Student: The target is a PIN domain-containing protein from Runella, possibly just one domain of it, and the binder is a nanobody.

Target sequence: MGARYLIDTSGYSRYLDDRLSVESSEFMDSVLEDAPAMCFVVKIELRSFQGDVDREHTIADLVNSSRIIELTDDVIEKTIELRKKAKIKLPDAIIAATAIIHNLTLLSTNDSDFLKVPKLKYKSLNT

Starting nanobody: QVQLVESGGGLVQAGGSLRLSCAASGYTDSIRVMGWYRQAPGKERELVAGIFVVSGSTYYADSVKGRFTISRDNAKNTVYLQMNSLKPEDTAVYYCAASLNYRERYKYWGQGTQVTVSS

A model of the two together, with the target as the first chain:
Amino acid sequence: MGARYLIDTSGYSRYLDDRLSVESSEFMDSVLEDAPAMCFVVKIELRSFQGDVDREHTIADLVNSSRIIELTDDVIEKTIELRKKAKIKLPDAIIAATAIIHNLTLLSTNDSDFLKVPKLKYKSLNT
Amino acid sequence: QVQLVESGGGLVQAGGSLRLSCAASGYTDSIRVMGWYRQAPGKERELVAGIFVVSGSTYYADSVKGRFTISRDNAKNTVYLQMNSLKPEDTAVYYCAASLNYRERYKYWGQGTQVTVSS
């Protein structure tokens, strides 16, 4: 059985900074221990942040414990479709398209951008 | 409040195998992740392998996938690293680590065990 969830950068950032509710943090704990999916865009964004050594080690653990989903032609075409239908930034459109193509539920705090995406399975971490 | 003690290091020829052990003691009920890191001379400490205590899920650095296996004996709070097909570039001090949460807020380290792989 493959991963059931895809987490965007906002989900990871708020979780690591202890800015999620108790309920959302506990849900993230359960997802993280069961090897979630991670879009390559999220890998880039997380590893691009320059922090202290402990933060960089934590990010490396998260990336290595996730199934990285690379860009494919079907994700590209879905990304184009989504951007024609809505004003959504390219990184977010790629993440949403990845979730749709791979039948994953997206976890995020960016409700305003993702709630408007058709056919996206979405679970807000803003609870 | 957690102590970690590694054992099993040593000298081995390239292509050989070693098994490292790490025993955890103290307040071990709160441990969520255990794993192995390594540090070669002049290099930064790097992830080797990890295991989630609750689910048993494992993960590996790309450089060791297919050659190393992490496992855990829940009854003894002991984690193992089976290292096969060893290469000279695996030479390093290997450290056991434990974390009490997935945010790595509290991370405990062992003293390290030397692994030397000769050609």

What is the site like?

Tutor: It is mostly helical and rich in acidic residues, including the target's D18, D29, E33 and D61, with Y15, L16 and L32 offering nonpolar surface. Numbering runs sequentially along each chain, not by an antibody scheme. All structures here are predicted, and the outcomes are computed from them rather than measured.

Student: What does Y59V do in the nanobody's CDR2?

Tutor: It is predicted to be very harmful. Y59 lies against the target's D61, N64 and S65, and with valine the binder has no reliable placement. A short, branched side chain probably cannot cover that surface. The starting design remains the current lead.

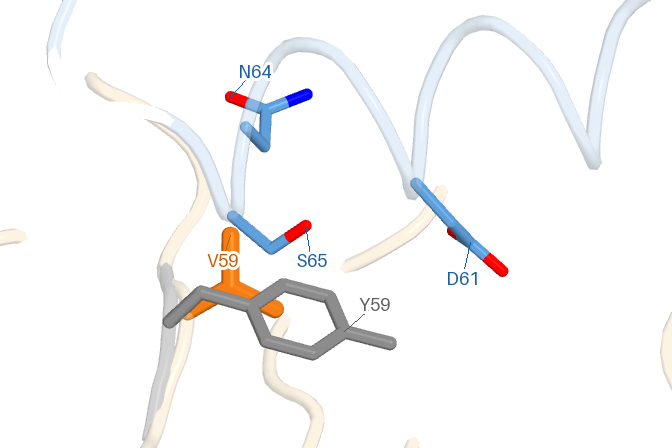
Y59V overlaid on the earlier pose near target D61, N64 and S65, with the old side chain gray, the new one orange and target residues blue. Only one of the repeated predictions is pictured each time, with dashes for its possible hydrogen bonds; the text follows the consensus of the predictions, so the two can differ.

Student: And S55G, in the same loop?

Tutor: Predicted affinity is lower, so the edit is dropped. S55 hydrogen-bonds to the backbone of target E33, whereas the glycine variant gives no trustworthy pose. Losing the hydroxyl and loosening the loop may both matter.

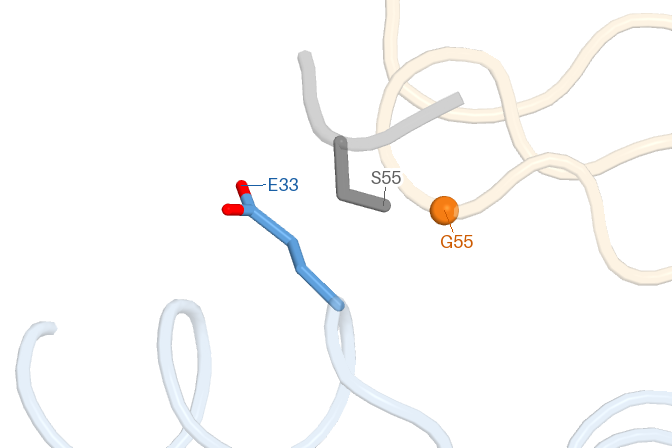
S55G beside target E33.

Student: How does F52D fare, also in CDR2?

Tutor: It comes out far behind in the prediction and is discarded. F52 rests on the target's L32, E33 and S65; with aspartate, the docking becomes uncertain. The edit replaces a broad ring with a small negative group facing an acidic patch, which is likely unfavorable.

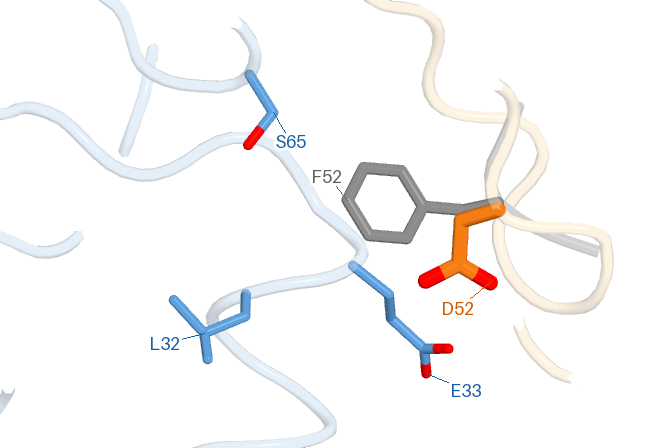
F52D overlaid on the earlier pose, with target L32, E33 and S65.

Student: What about S57N in CDR2?

Tutor: It is predicted to be helpful, and becomes the current lead. Like serine, asparagine hydrogen-bonds to the backbone of target E33, so the local contacts do not explain the gain. CDR3 shifts, however. Binder R105 now touches target T58 and forms a salt bridge with D61, while binder E104 leaves T58 and the like-charged D61, and R103 leaves L16. Better charge pairing may contribute.

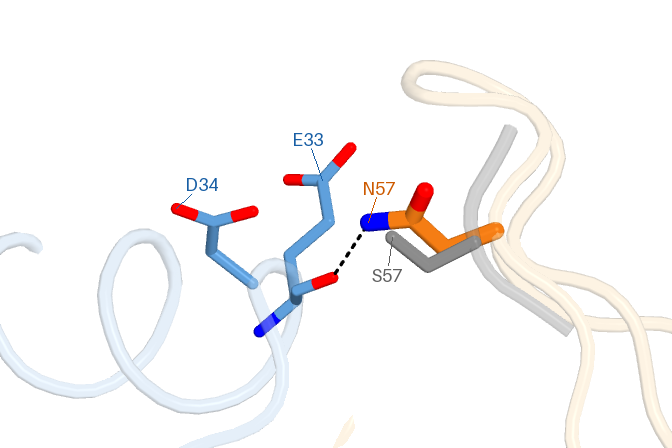
S57N with target E33 and D34.

Student: What happens with V54L/S55L/Y59W/Y102F?

Tutor: The combination is predicted to impair binding, and is set aside. In CDR2, L54 only grazes target E33, L55 lies on E33 and D34 without serine's backbone hydrogen bond, and W59 keeps tyrosine's partners. In CDR3, F102 lacks the hydroxyl that bonded to E33 and moves from D29 to the target's L32, D61 and L62. Binder N57 also switches its bond from E33 to S65. Weaker polar anchoring on E33 is a plausible cause, but no single edit can be blamed.

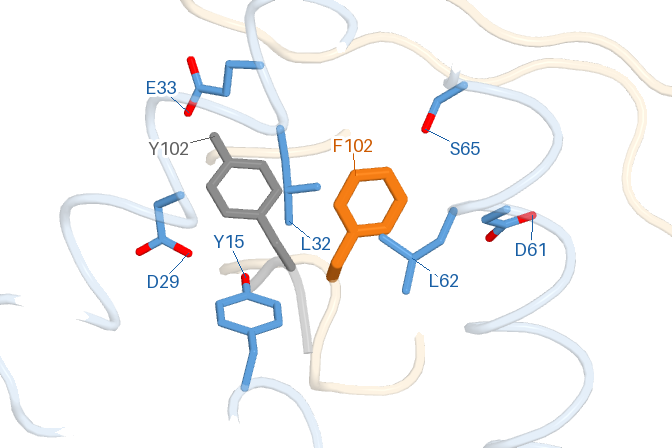
Y102F with target Y15, D29, L32, E33, D61, L62 and S65.

Student: And F52R?

Tutor: Predicted affinity is much higher, making this the current lead, with N57 retained. Arginine still lies against target E33, but adds hydrogen bonds to S65 and the L32 backbone, and a salt bridge with D61. Its long stem and positive tip seem well suited to this acidic patch. Binder V54 and E104 gain backbone hydrogen bonds to target E33 and T58, respectively, although binder Y37 and R105 lose their links to D61.

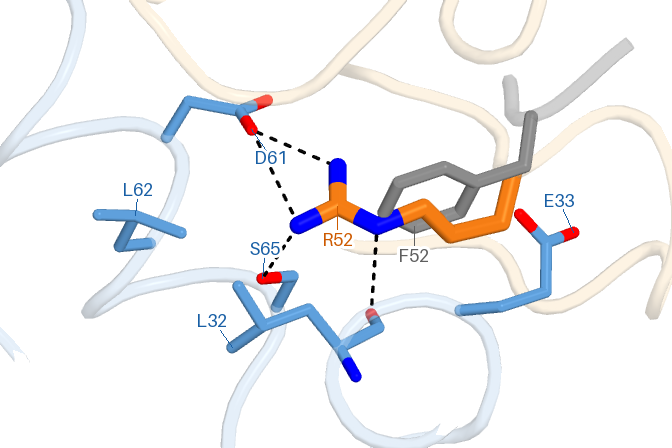
F52R among target L32, E33, D61, L62 and S65.

Student: What comes of R52N/S55N/Y102I/K107Y?

Tutor: It is predicted to be very harmful and is not kept. No dependable pose emerges. In the current lead, R52 makes the bonds just described, S55 bonds to target E33, and Y102 bonds to E33 while covering Y15, D29 and L32. K107, in CDR3, only brushes target T58. The edits remove two positive charges and disturb several E33 partners, though their shares cannot be separated.

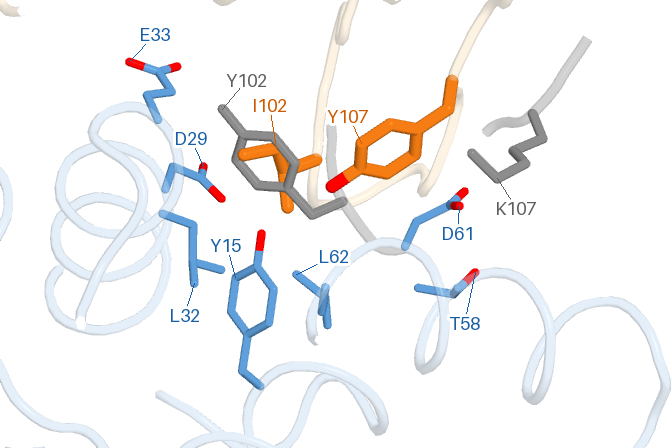
Y102I and K107Y with target Y15, D29, L32, E33, T58, D61 and L62.

Student: How about S55K/Y102G/R103K/R105G?

Tutor: This variant falls far behind in the prediction, so the current lead stands. K55 gains a salt bridge with target D34, but G102 gives up all of tyrosine's contacts and scarcely reaches T58. K103 keeps its salt bridge with target D18 while losing L16, and G105 trades its D18 salt bridge for a backbone bond to T58. Binder R52 also loses its bonds to L32 and D61. The missing ring and a floppier CDR3 are reasonable suspects, but neither is isolated.

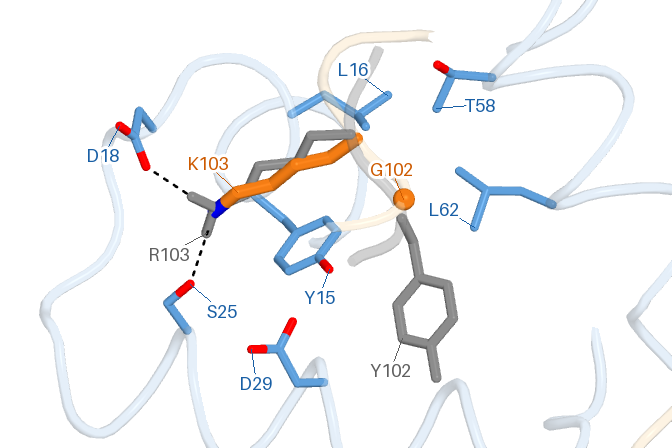
R103K and Y102G with target Y15, L16, D18, S25, D29, T58 and L62.

Student: What does V54R do alone?

Tutor: Predicted affinity is much lower, and the edit is not adopted. Arginine touches target E33 as valine does, but the backbone hydrogen bond disappears and no salt bridge replaces it. Binder R52 also stops packing against E33. Perhaps two nearby arginines crowd or repel each other.

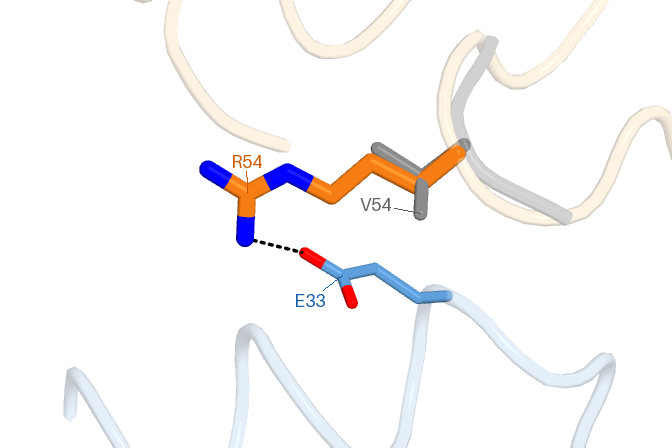
V54R next to target E33.

Student: And V33L, in CDR1?

Tutor: It is predicted to impair binding severely, so valine stays. Binder V33 makes only glancing contact with target D61, yet the leucine variant has no convincing pose. That small contact cannot explain the loss, though leucine might obstruct R52, which also reaches D61.

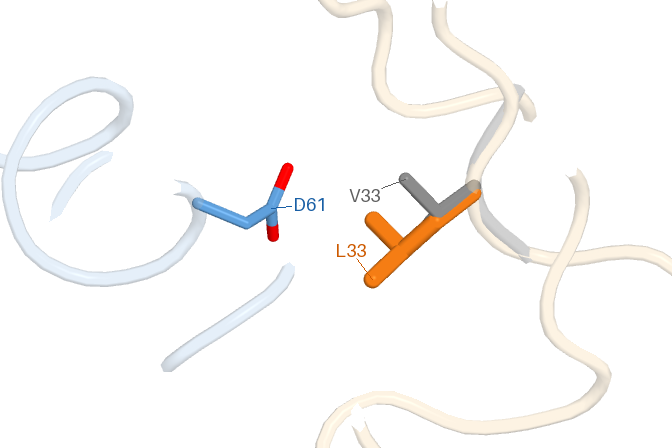
V33L overlaid on the earlier pose near target D61.

Student: What is the result of V53N in CDR2?

Tutor: It comes out behind in the prediction and is dropped. Both side chains hardly meet target E33, and binder R32 even gains contact with target D29. The contacts leave this loss unexplained.

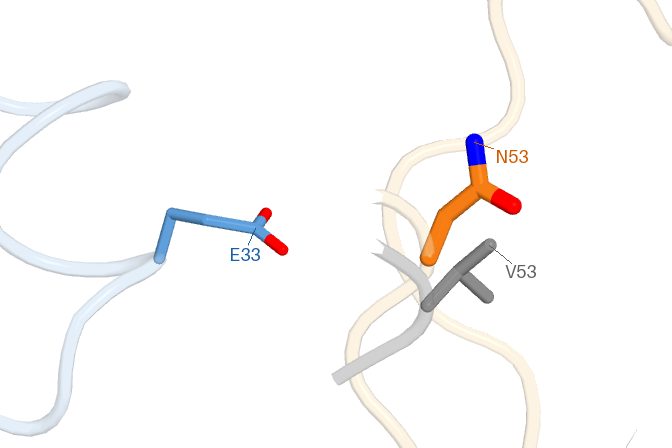
V53N near target E33.

Student: How does R52F/V54R/E104G/K107R turn out?

Tutor: It is predicted to improve binding, and all four edits enter the current lead. F52 gives up arginine's polar bonds and again rests on the target's L32, E33 and S65. R54 lies on E33 without valine's backbone bond. In CDR3, G104 keeps the backbone bond to target T58, while shedding glutamate's contacts with target D54 and R55, including a salt bridge, and its closeness to the like-charged target D52. R107 goes from brushing T58 to a salt bridge with D61, and binder Y37 regains its hydrogen bond there. R107 may take over the charge pairing that R52 supplied, but the gain belongs to the set.

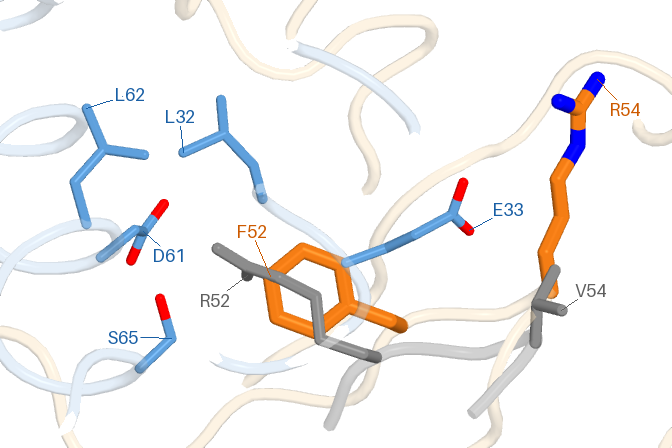
R52F and V54R with target L32, E33, D61, L62 and S65.

Student: What about R103Y in CDR3?

Tutor: The edit is predicted to be very harmful and is left out. R103 lies on the target's Y15 and L16 and forms a salt bridge with D18. Tyrosine touches L16 and D18 but loses Y15 and the charge pairing. Binder G104 loses its bond to T58, although binder R32 gains a salt bridge with target E33. A flexible, positive side chain appears to fit here better than a neutral ring.

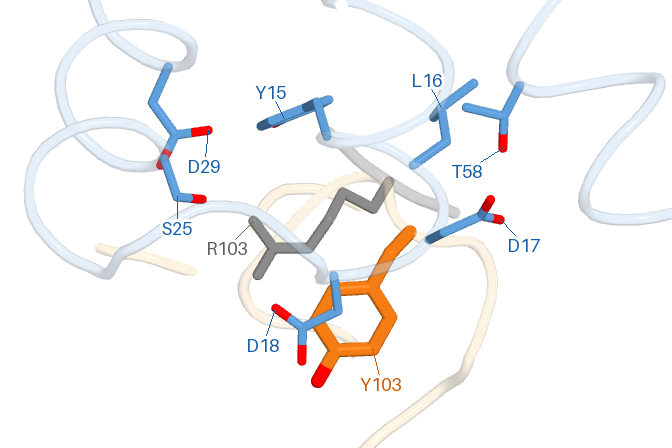
R103Y with target Y15, L16, D17, D18, S25, D29 and T58.

Student: And R105N, nearby?

Tutor: It is predicted to be harmless but brings no clear gain, so R105 stays. Arginine's salt bridge with target D18 goes, and asparagine finds no stable partner. Binder R103's bridge to D18 and G104's bond to T58 vanish too. This suggests those bonds alone do not explain the R103Y result; the shape of that side chain may matter as well.

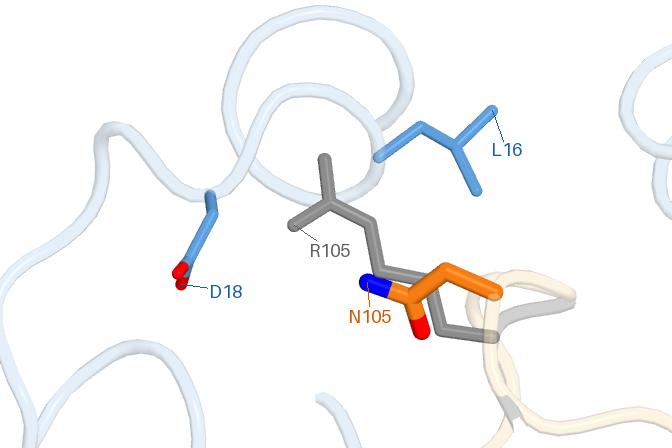
R105N near target L16 and D18.

Student: What does V33L do on the current lead?

Tutor: Here predicted affinity is higher, and the edit is kept. Binder V33 has no consistent target contact, whereas L33 reaches target D61, and binder Y102 regains contact with target L32. Leucine may fill space that is available with F52 but not with R52, though other positions also differ between the two backgrounds.

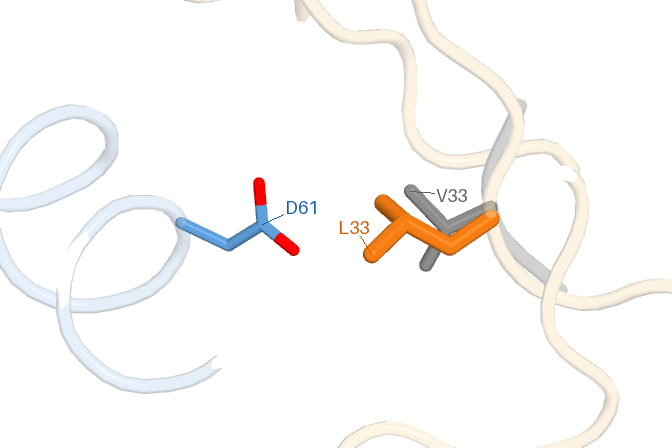
V33L beside target D61.

Student: Which design is best overall, and what does this target want?

Tutor: The best carries V33L/V54R/S57N/E104G/K107R. Its modelled interface is confident, and its predicted affinity is far higher than the starting design's.

Final nanobody: QVQLVESGGGLVQAGGSLRLSCAASGYTDSIRLMGWYRQAPGKERELVAGIFVRSGNTYYADSVKGRFTISRDNAKNTVYLQMNSLKPEDTAVYYCAASLNYRGRYRYWGQGTQVTVSS

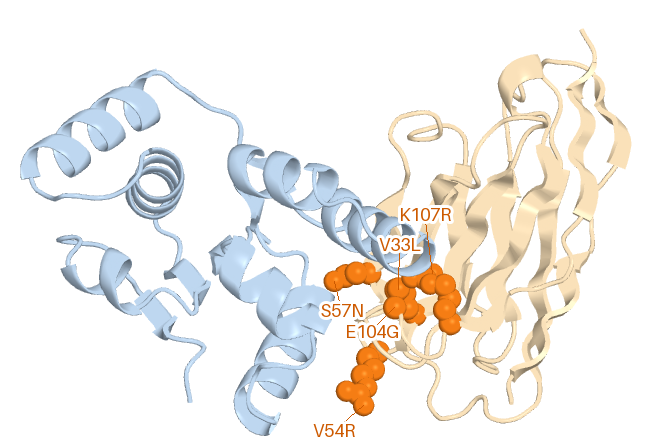
The final complex, with the target pale blue, the binder pale orange and side chains that differ from the start as orange spheres.

Tutor: The predictions favor a binder that surrounds target E33 and D61. At E33, they favor small polar side chains at binder positions 55 and 57 to bond with its backbone, and Y102 to combine a hydrogen bond with broad packing. R54 adds a salt bridge there in the final design. Position 52 needs a large side chain, either phenylalanine or arginine depending on its neighbors.

Around target D61, the favored arrangement is an aromatic residue at binder position 59, a hydrogen bond from framework Y37, and a positive partner such as R107. On the target's Y15, L16 and D18, arginine is preferred at binder position 103, while 105 is more forgiving.

The predictions argue against aspartate at binder position 52, valine at 59, glycine at 55, asparagine at 53 and tyrosine at 103. They also disfavor R54 or L33 in the design carrying R52, although both belong to the best design, so each side chain must be judged together with its neighbors.